# Changing an antibody Fv against a Desulfobulbales DUF3553 protein

The target is a DUF3553 domain-containing protein from Desulfobulbales: MTSLLHAGENVRHNKKADWGIGKIVTVEKGGTIRVIFEGNKNVSIAKGSKYLTRIPTVSEKEGPKK

The starting antibody Fv, numbered sequentially along each chain: VH: EVQLLESGPELVRLGASVKVSCKASGYTFTDSAMYWVKQSHGKSLEWIGYIFPINRRTSYNQKFKGKATLTVDKSSSTAFMHLNSLTSEDSAVYYCAREVLDDNTYDSYFYWGQGTSVTVSS VL: DIVMTQAAPSVPVTPGESVSISCRSSKSLLDNTGKNFLYWFLQRPGQSPQLLIYRASKRASGVPDRFSGSGSGTAFTLRISKVEAEDVGVYYCMQDFEDPDTFGGGTKLDVK

Predicted starting complex, target first:
């Protein structure tokens, strides 16, 4: 479980399941994270790392065999 | 109406464990975080931790790591706090509290259960 | 952890008078969008805490306008004008700027 979030990562909101998948636009110094969710929903989320969970990459989901 | 109904008072022995429940009604259980707070007699309030029911992600106050375990049962809309290895310092009133995040402003509001008294006897 | 300090453990007040309760934090609670992550709760005798003020200055639903919050950064004040007998209890400030949330030690409003 990695707590650091970066611009460009895909996330879900821990309380707003109907917002779908968001992409992080910026991670601000004060902890606010700007995210664009499905349907062009542009939100700024104070304490973003508390309320956002990263979606794992394809390699993490499948697990390497090699 | 939103309600958080905690389980009744507990009298338990030193070294035992206790599980306090907090049944939520009047809102969609997975839309809010559930906090747990300790209040020792005549003292201030201490956050124990919180859990997001949607994905069971938790965060603990370091002081309570190893002492408290937070879980949820989504089907019954109930949050639980398990305290292990009880000592007299664990005697307190324990509150659950719902954190609601405003859809527009992202301000947090807190709504509290009635509290569960836990008394640890020798 | 952010330390929240309420210097006065109690404040005596006569009904109808006004009172101010102070709270200081060891770290600024002001974020880069201008929000202060500071709350005030009232715990009446025998009851659970009740939210009064959020974001330092906003009244929660159903809270009378005689309660007001002010301050920013590291210093905050709860003002209660025209105190009523039902205002008796312990007032706590709390921060949720960073985990763990922390409370002040409380200030008992001793109405009489």
């Amino acid at each position: 479980m990695t707590s650091l979030l970066h611009a460009g990562e895909n996330v879900r909101h821990n309380k707003k399941a109907d917002w779908g998948i968001g992409k992080i636009v910026t991670v601000e110094k004060g902890g606010t994270i700007r995210v664009i969710f499905e349907g062009n929903k542009n939100v700024s989320i104070a304490k973003g790392s508390k309320y956002l969970t990263r979606i794992p990459t394809v390699s993490e989901k499948e697990g390497p065999k090699k | 109406e939103v309600q958080l109904l905690e389980s009744g008072p507990e009298l338990v022995r030193l070294g035992a464990s206790v599980k306090v429940s907090c049944k939520a009604s009047g809102y969609t259980f997975t839309d809010s975080a559930m906090y747990w707070v300790k209040q020792s007699h005549g003292k201030s309030l201490e956050w124990i931790g919180y859990i997001f029911p949607i994905n069971r992600r938790t965060s603990y106050n370091q002081k309570f790591k190893g002492k408290a375990t937070l879980t949820v049962d989504k089907s019954s809309s109930t949050a639980f706090m398990h305290l292990n290895s009880l000592t007299s310092e664990d005697s307190a009133v324990y509150y659950c509290a719902r954190e609601v995040l405003d859809d527009n402003t992202y301000d947090s509001y807190f709504y509290w259960g009635q509290g569960t008294s836990v008394t640890v006897s020798s | 952890d952010i330390v929240m300090t309420q210097a006065a453990p109690s404040v005596p007040v006569t009904p109808g008078e006004s009172v101010s309760i102070s709270c200081r934090s060891s770290k600024s609670l002001l974020d880069n969008t201008g929000k202060n992550f500071l709350y005030w709760f009232l715990q009446r005798p025998g009851q659970s805490p009740q939210l009064l003020i959020y974001r330092a200055s906003k009244r929660a639903s159903g809270v009378p306008d005689r309660f007001s919050g002010s301050g920013s950064g590291t210093a905050f004040t709860l003002r209660i004008s025209k105190v009523e007998a039902e205002d008796v209890g312990v007032y706590y400030c709390m921060q949720d700027f960073e985990d763990p949330d922390t409370f002040g030690g409380g200030t008992k409003l001793d109405v009489k």

Every structure and effect on binding here is a computer prediction, not a measurement.

## Contacts with the target's lysines

Heavy-chain Tyr50 rests against target Lys50, and heavy-chain Asp103 forms a salt bridge with target Lys16. On a budget reserved for predicted improvements, does p.Tyr50Asp/p.Asp103Glu qualify?

Result: It doesn't; predicted binding goes down, and the starting design remains the running best. The mutant cannot be placed reliably, so its contacts are unknown. Losing the ring beside the lysine may contribute.

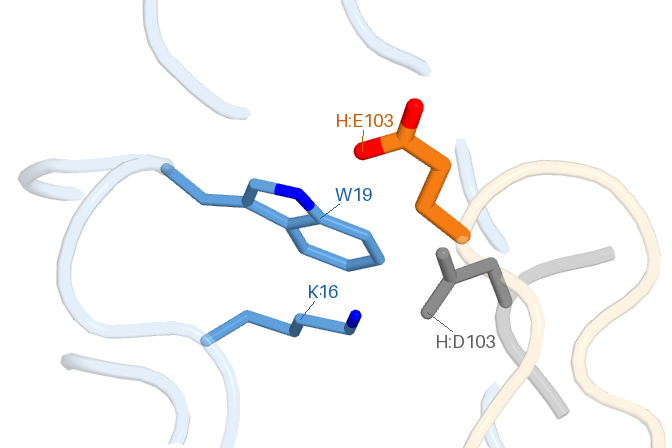
Heavy-chain p.Asp103Glu, with the old side chain gray, the new one orange, and target Lys16 and Trp19 blue. These views use one predicted model apiece and draw its polar contacts as dashes; only those that persist from model to model count as bonds in the text.

Heavy-chain Phe29 has no steady contact, heavy-chain Ala33 grazes target Lys15, and light-chain Phe37 lies against target Ala46 and Lys47. Would heavy-chain p.Phe29Ser/p.Ala33Asn with light-chain p.Phe37Asp be expected to raise or lower binding?

Result: Lower it, most likely. No dependable bound arrangement emerges. Removing two aromatic rings could cost both interface packing and internal loop support.

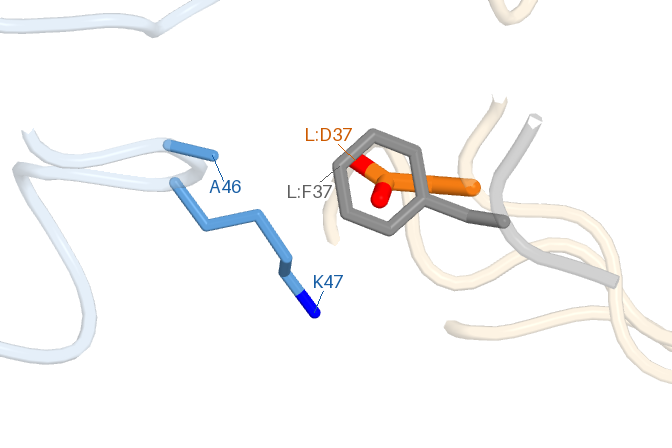
Light-chain p.Phe37Asp beside target Ala46 and Lys47.

Heavy-chain Leu101 touches target Lys15 and Tyr51, while heavy-chain Asp103 pairs with target Lys16. How does p.Leu101Ile/p.Asp103Gly, in CDR-H3, affect the bound state?

Result: It is predicted to be destabilised, with contacts too uncertain to read. Glycine cannot keep the salt bridge and may loosen the loop.

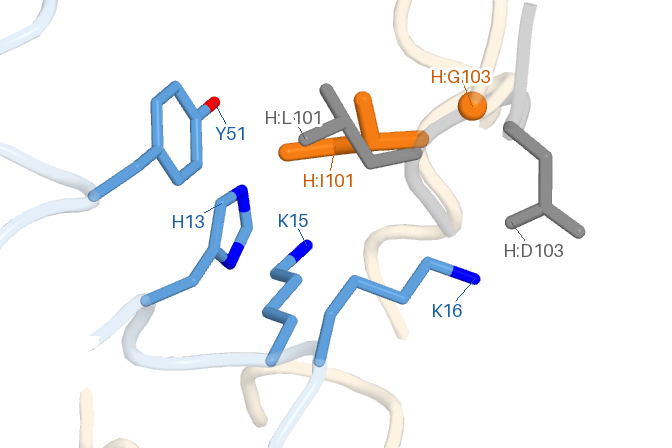
Heavy-chain p.Leu101Ile/p.Asp103Gly with target His13, Lys15, Lys16 and Tyr51.

Heavy-chain Tyr50 meets target Lys50, heavy-chain Ile54 meets target Asn14 and Ala17, and light-chain Asp96 holds target Lys47 by a salt bridge and a backbone hydrogen bond. After heavy-chain p.Tyr50Asn/p.Ile54Val with light-chain p.Asp96Lys, how well is the Fv predicted to bind?

Result: Probably less well than before. Its placement is uncertain, but the new lysine could repel target Lys47.

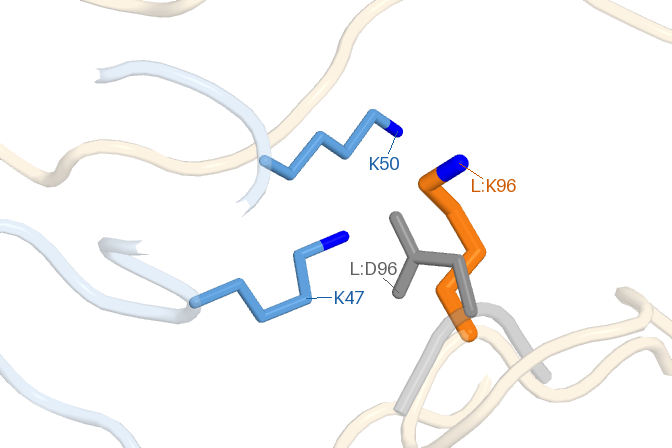
Light-chain p.Asp96Lys, overlaid on the earlier pose, with target Lys47 and Lys50.

Heavy-chain Asp31 brushes target Lys15. Heavy-chain Glu99 forms salt bridges with target Lys15 and Lys50 and hydrogen-bonds to target Tyr51. Is p.Asp31Leu/p.Glu99Asp predicted to strengthen binding?

Result: No, it probably weakens it, and no trustworthy complex emerges. The shorter aspartate may fall short of glutamate's partners, though the other change also removes a negative charge.

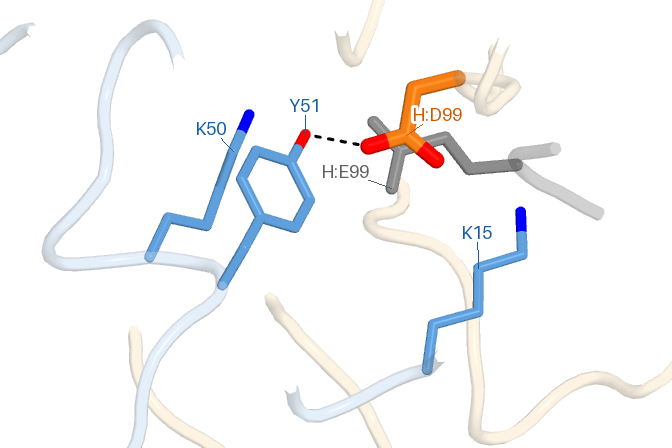
Heavy-chain p.Glu99Asp among target Lys15, Lys50 and Tyr51.

## CDR-H2, CDR-L1 and the start of CDR-H3

Heavy-chain Ile54 sits against target Asn14 and Ala17, and light-chain Asn32 hydrogen-bonds to target Glu28. If only predicted gains earn funding, does heavy-chain p.Ile54Gly with light-chain p.Asn32Asp qualify?

Result: It qualifies; predicted binding goes up, and this mutant becomes the running best. Light-chain Asp32 hydrogen-bonds to target Thr32 and touches target Glu28 and Gly30. Heavy-chain Gly54 has no steady contact, but neighbouring Asn55 now nestles against target Asn14. These gains may outweigh the like charges near target Glu28 and the lost packing of heavy-chain Tyr106 against target Trp19.

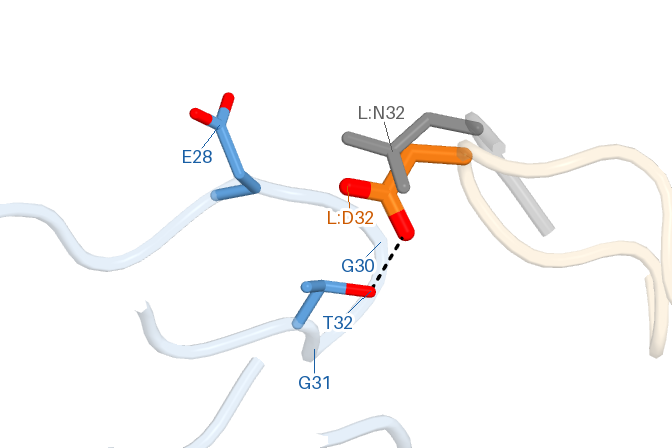
Light-chain p.Asn32Asp with target Glu28, Gly30, Gly31 and Thr32.

Heavy-chain Tyr50 leans on target Lys50, and light-chain Asp32 contacts target Glu28, Gly30 and Thr32. Relative to the running best, would heavy-chain p.Tyr50Gln with light-chain p.Asp32Leu raise or lower predicted binding?

Result: Lower it sharply, most likely. The contacts are unresolved, but plausible costs are the missing ring and a leucine side chain unable to hydrogen-bond.

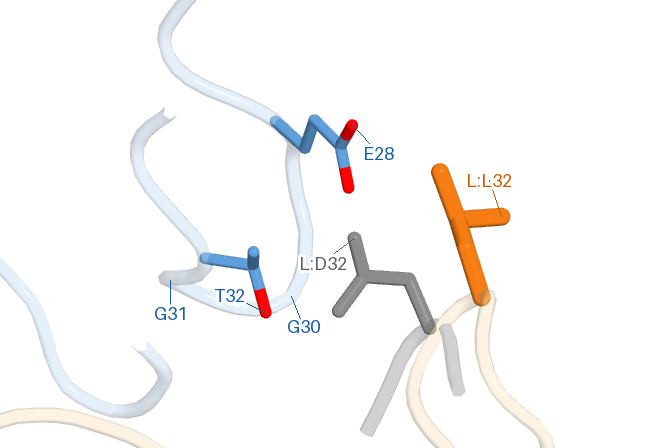
Light-chain p.Asp32Leu with target Glu28, Gly30, Gly31 and Thr32.

Heavy-chain Phe52 sits among target Asn14, Lys15, Lys50 and Tyr51, and light-chain Phe37 lies along target Lys47. What does heavy-chain p.Phe52Ala with light-chain p.Phe37Asp do to the bound state?

Result: It is predicted to be greatly destabilised, with no reliable fit. Alanine probably leaves a gap where the heavy-chain ring sits, although the changes cannot be separated here.

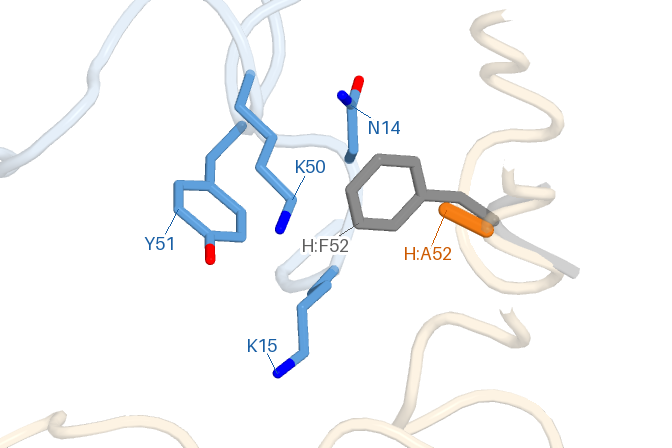
Heavy-chain p.Phe52Ala, overlaid on the earlier pose, with target Asn14, Lys15, Lys50 and Tyr51.

Heavy-chain Asn55 hydrogen-bonds to target Asn14, while heavy-chain Glu99 pairs with target Lys50 and hydrogen-bonds to target Tyr51. After p.Asn55Gly/p.Glu99Arg, how well is the Fv expected to bind?

Result: Probably far less well than before, and its position is unclear. Arginine likely suits this lysine-rich patch poorly, and glycine lacks the hydrogen-bonding side chain.

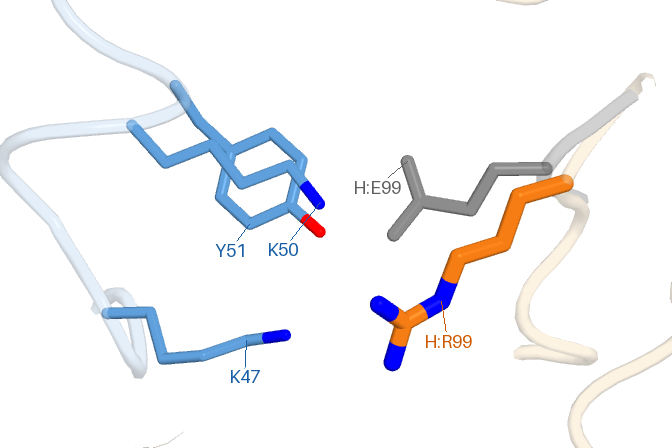
Heavy-chain p.Glu99Arg, overlaid on the earlier pose, with target Lys47, Lys50 and Tyr51.

Heavy-chain Tyr50 and Leu101 touch target Lys50 and Tyr51, respectively. Is p.Tyr50Glu/p.Leu101Val likely to strengthen predicted binding?

Result: No, it probably weakens it greatly. There is no dependable structure to inspect, but an opposite charge may be a poor substitute for a ring against the lysine's hydrocarbon stem.

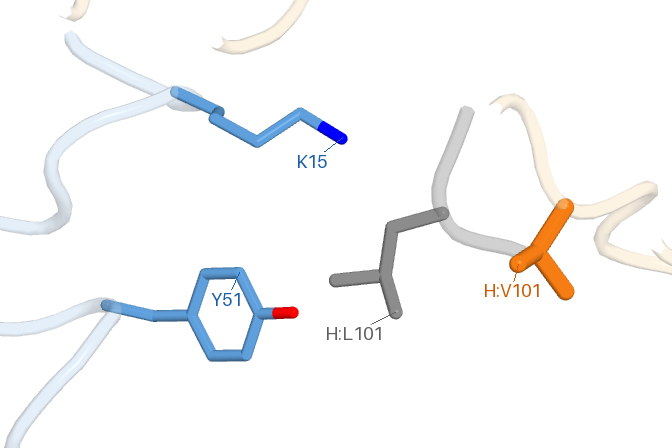
Heavy-chain p.Leu101Val, overlaid on the earlier pose, with target Lys15 and Tyr51.

## CDR-H3 and the surrounding loops

Heavy-chain Asp103 packs and pairs with target Lys16, while heavy-chain Thr105 and Tyr109 have no steady contact. With a budget only for predicted improvements, does p.Asp103Glu/p.Thr105Ser/p.Tyr109Leu qualify?

Result: It doesn't; predicted binding goes down. Heavy-chain Glu103 keeps the salt bridge but loses the packing, and heavy-chain Asn55 loses its packing against target Asn14. The other new residues make no steady contact, so any effect of theirs may come through loop shape.

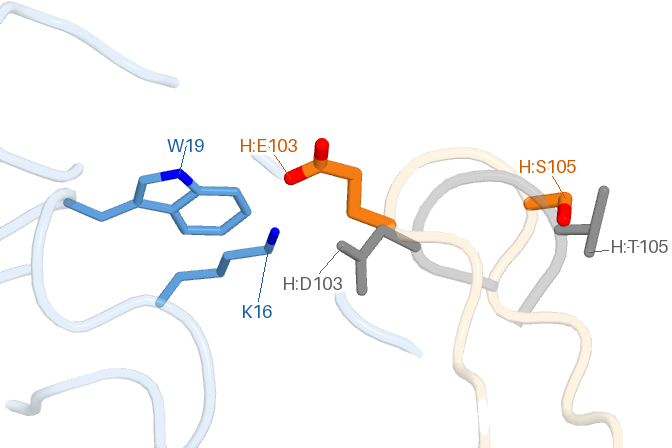
Heavy-chain p.Asp103Glu/p.Thr105Ser with target Lys16 and Trp19.

Heavy-chain Arg57 hydrogen-bonds to target Thr53 and the backbone of target Ser49 and Leu52. Light-chain Phe37 rests on target Lys47. Would heavy-chain p.Arg57Lys with light-chain p.Phe37Asp be expected to raise or lower binding?

Result: Neither; it would likely stay about the same, so the running best is kept. Heavy-chain Lys57 only skims the target, but light-chain Asp37 and Asp96 gain salt bridges to target Lys47 and Lys50, respectively. Light-chain Asp32 leaves target Glu28 and hydrogen-bonds to the backbone of target Gly30 and Gly31. Gains and losses may cancel, which suggests that the earlier mutants carrying p.Phe37Asp could owe their losses to other changes.

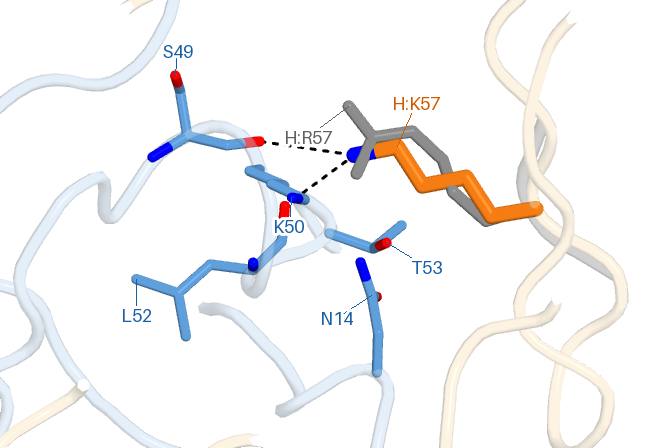
Heavy-chain p.Arg57Lys with target Asn14, Ser49, Lys50, Leu52 and Thr53.

Heavy-chain Ser108 grazes target Lys47 and Tyr51. Light-chain Asp31 brushes target Gly30, Thr32 and Ala46, and light-chain Glu98 has no steady contact. How does heavy-chain p.Ser108Arg with light-chain p.Asp31Phe/p.Glu98Leu affect the bound state?

Result: It is predicted to be strongly destabilised, with no convincing placement. The faint original contacts do not explain this. Added bulk, or a more positive Fv facing the target's lysines, might.

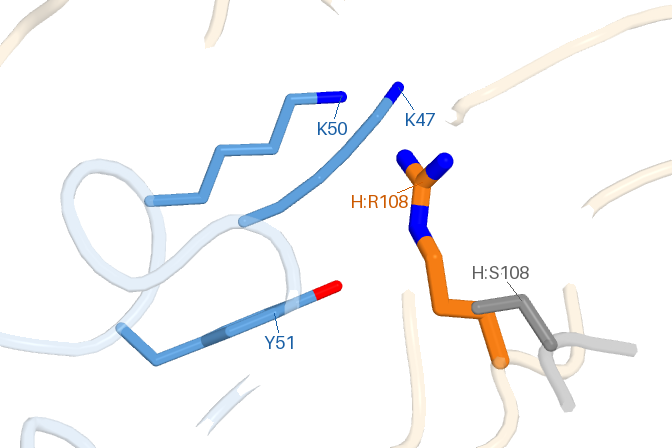
Heavy-chain p.Ser108Arg near target Lys47, Lys50 and Tyr51.

Heavy-chain Asp31 just reaches target Lys15, and heavy-chain Tyr50 presses on target Lys50. After p.Asp31Trp/p.Tyr50Ile, how well is the Fv predicted to bind?

Result: Probably much less well than before, with its contacts undetermined. Hydrophobicity alone may not replace a flat ring, though exchanging an acid for bulky tryptophan could also be responsible.

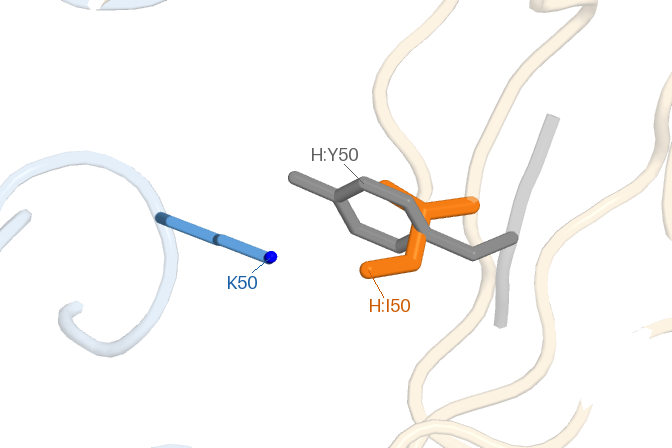
Heavy-chain p.Tyr50Ile beside target Lys50.

Heavy-chain Leu101 touches target Tyr51, while heavy-chain Thr105 and Phe110 make no lasting contact. Is p.Leu101Gly/p.Thr105Ser/p.Phe110Tyr expected to strengthen binding?

Result: Yes, likely, and all three changes enter the running best. Of the new residues, only Ser105 reaches the target, grazing its Ala46. Elsewhere, heavy-chain Asn104 gains a hydrogen bond to the backbone of target Ser44, and heavy-chain Tyr35 and Asp103 settle against target Lys50 and Trp19, respectively. Light-chain Asp96 loses its backbone bond to target Lys47. Glycine may let CDR-H3 reseat itself, but its contribution is not isolated.

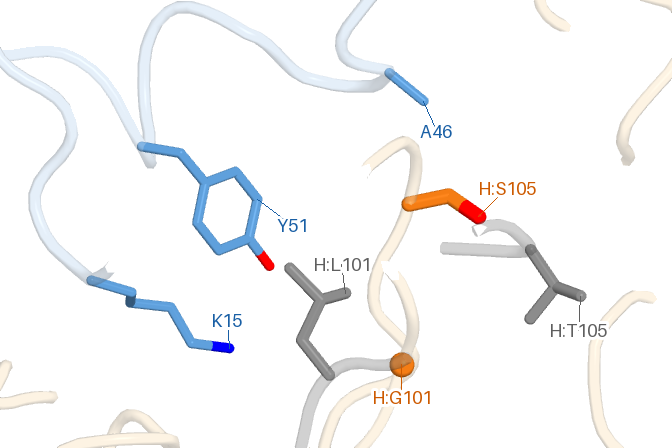
Heavy-chain p.Leu101Gly/p.Thr105Ser with target Lys15, Ala46 and Tyr51.

Heavy-chain Gly54 has no steady contact, and heavy-chain Asp103 pairs with target Lys16 and touches target Trp19. Does p.Gly54Leu/p.Asp103Glu qualify for a budget limited to predicted gains?

Result: It qualifies; predicted binding goes up, and both changes are carried forward. Heavy-chain Leu54 covers target Asn14, Lys15 and Ala17. Heavy-chain Glu103 stays against target Trp19 but switches its salt bridge to target Lys41, and light-chain Asp96 regains its backbone bond. Since p.Asp103Glu also appears in two losing mutants, the gain may come from leucine's packing or from glutamate's reach in the altered loop.

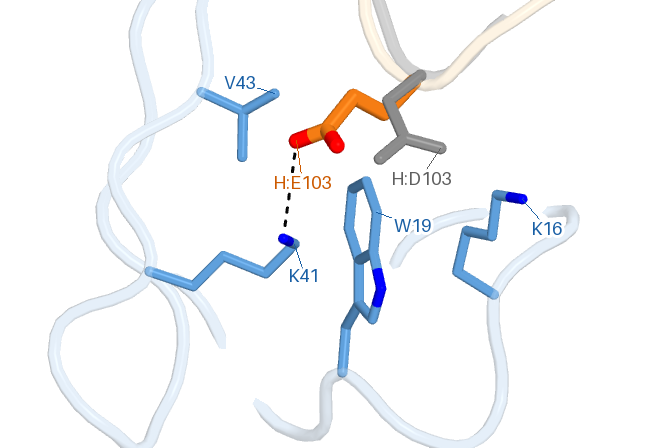
Heavy-chain p.Asp103Glu with target Lys16, Trp19, Lys41 and Val43.

Heavy-chain Phe52 contacts target Asn14, Lys15, Lys50 and Tyr51, and heavy-chain Asn104 hydrogen-bonds to the backbone of target Ser44 and Ala46. Would p.Phe52Tyr/p.Asn104Trp be expected to raise or lower binding?

Result: Lower it greatly, most likely, so the running best stands. No reliable complex emerges. The added hydroxyl may crowd a snug site, or tryptophan may disrupt the close approach to the target's backbone.

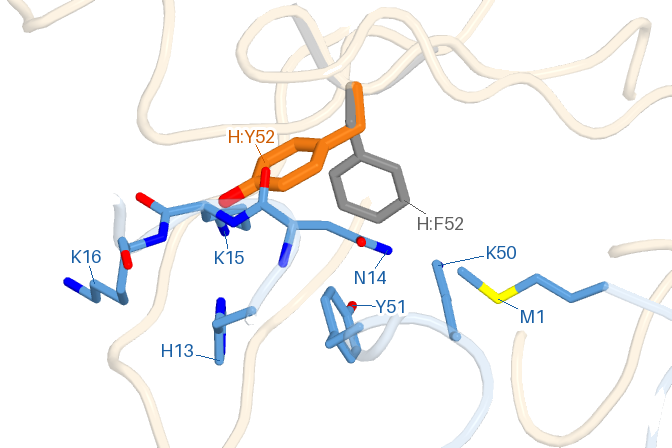
Heavy-chain p.Phe52Tyr, overlaid on the earlier pose, with target residues including Asn14, Lys15, Lys50 and Tyr51.

## The whole interface

The overall best design carries heavy-chain p.Ile54Leu/p.Leu101Gly/p.Asp103Glu/p.Thr105Ser/p.Phe110Tyr and light-chain p.Asn32Asp. It is predicted to bind far better than the start, with moderate confidence in its interface.

Its sequence: VH: EVQLLESGPELVRLGASVKVSCKASGYTFTDSAMYWVKQSHGKSLEWIGYIFPLNRRTSYNQKFKGKATLTVDKSSSTAFMHLNSLTSEDSAVYYCAREVGDENSYDSYYYWGQGTSVTVSS VL: DIVMTQAAPSVPVTPGESVSISCRSSKSLLDDTGKNFLYWFLQRPGQSPQLLIYRASKRASGVPDRFSGSGSGTAFTLRISKVEAEDVGVYYCMQDFEDPDTFGGGTKLDVK

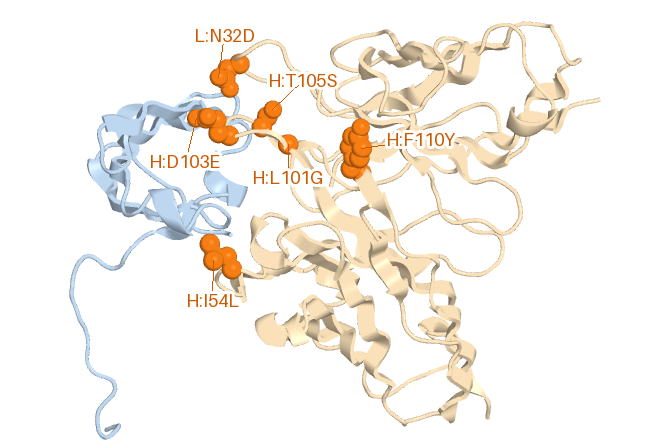
The final complex, with the target pale blue, the Fv pale orange, and side chains that differ from the start as orange spheres.

What does this target want from a binder?

The predictions favor acids facing its lysines: heavy-chain Glu99 at target Lys15, heavy-chain Glu103 at target Lys41, and light-chain Asp96 at target Lys47. They also favor the aromatic heavy-chain Tyr50 and Phe52 around target Lys50, with hydrophobic heavy-chain Leu54 over target Asn14, Lys15 and Ala17.

Compact polar residues supply hydrogen bonds: heavy-chain Asn55 to target Asn14, heavy-chain Asn104 to target Ser44 and Ala46, and light-chain Asp32 to target Thr32. Heavy-chain position 101 can do without a side chain, and light-chain position 37 can meet target Lys47 with either a ring or an acid.

The predictions argue against adding positive charge near the target's lysines, shortening heavy-chain Glu99, replacing heavy-chain Tyr50 or Phe52, or putting a bulky ring at heavy-chain position 104. Every mutant combines changes, so each preference at a single position remains an inference.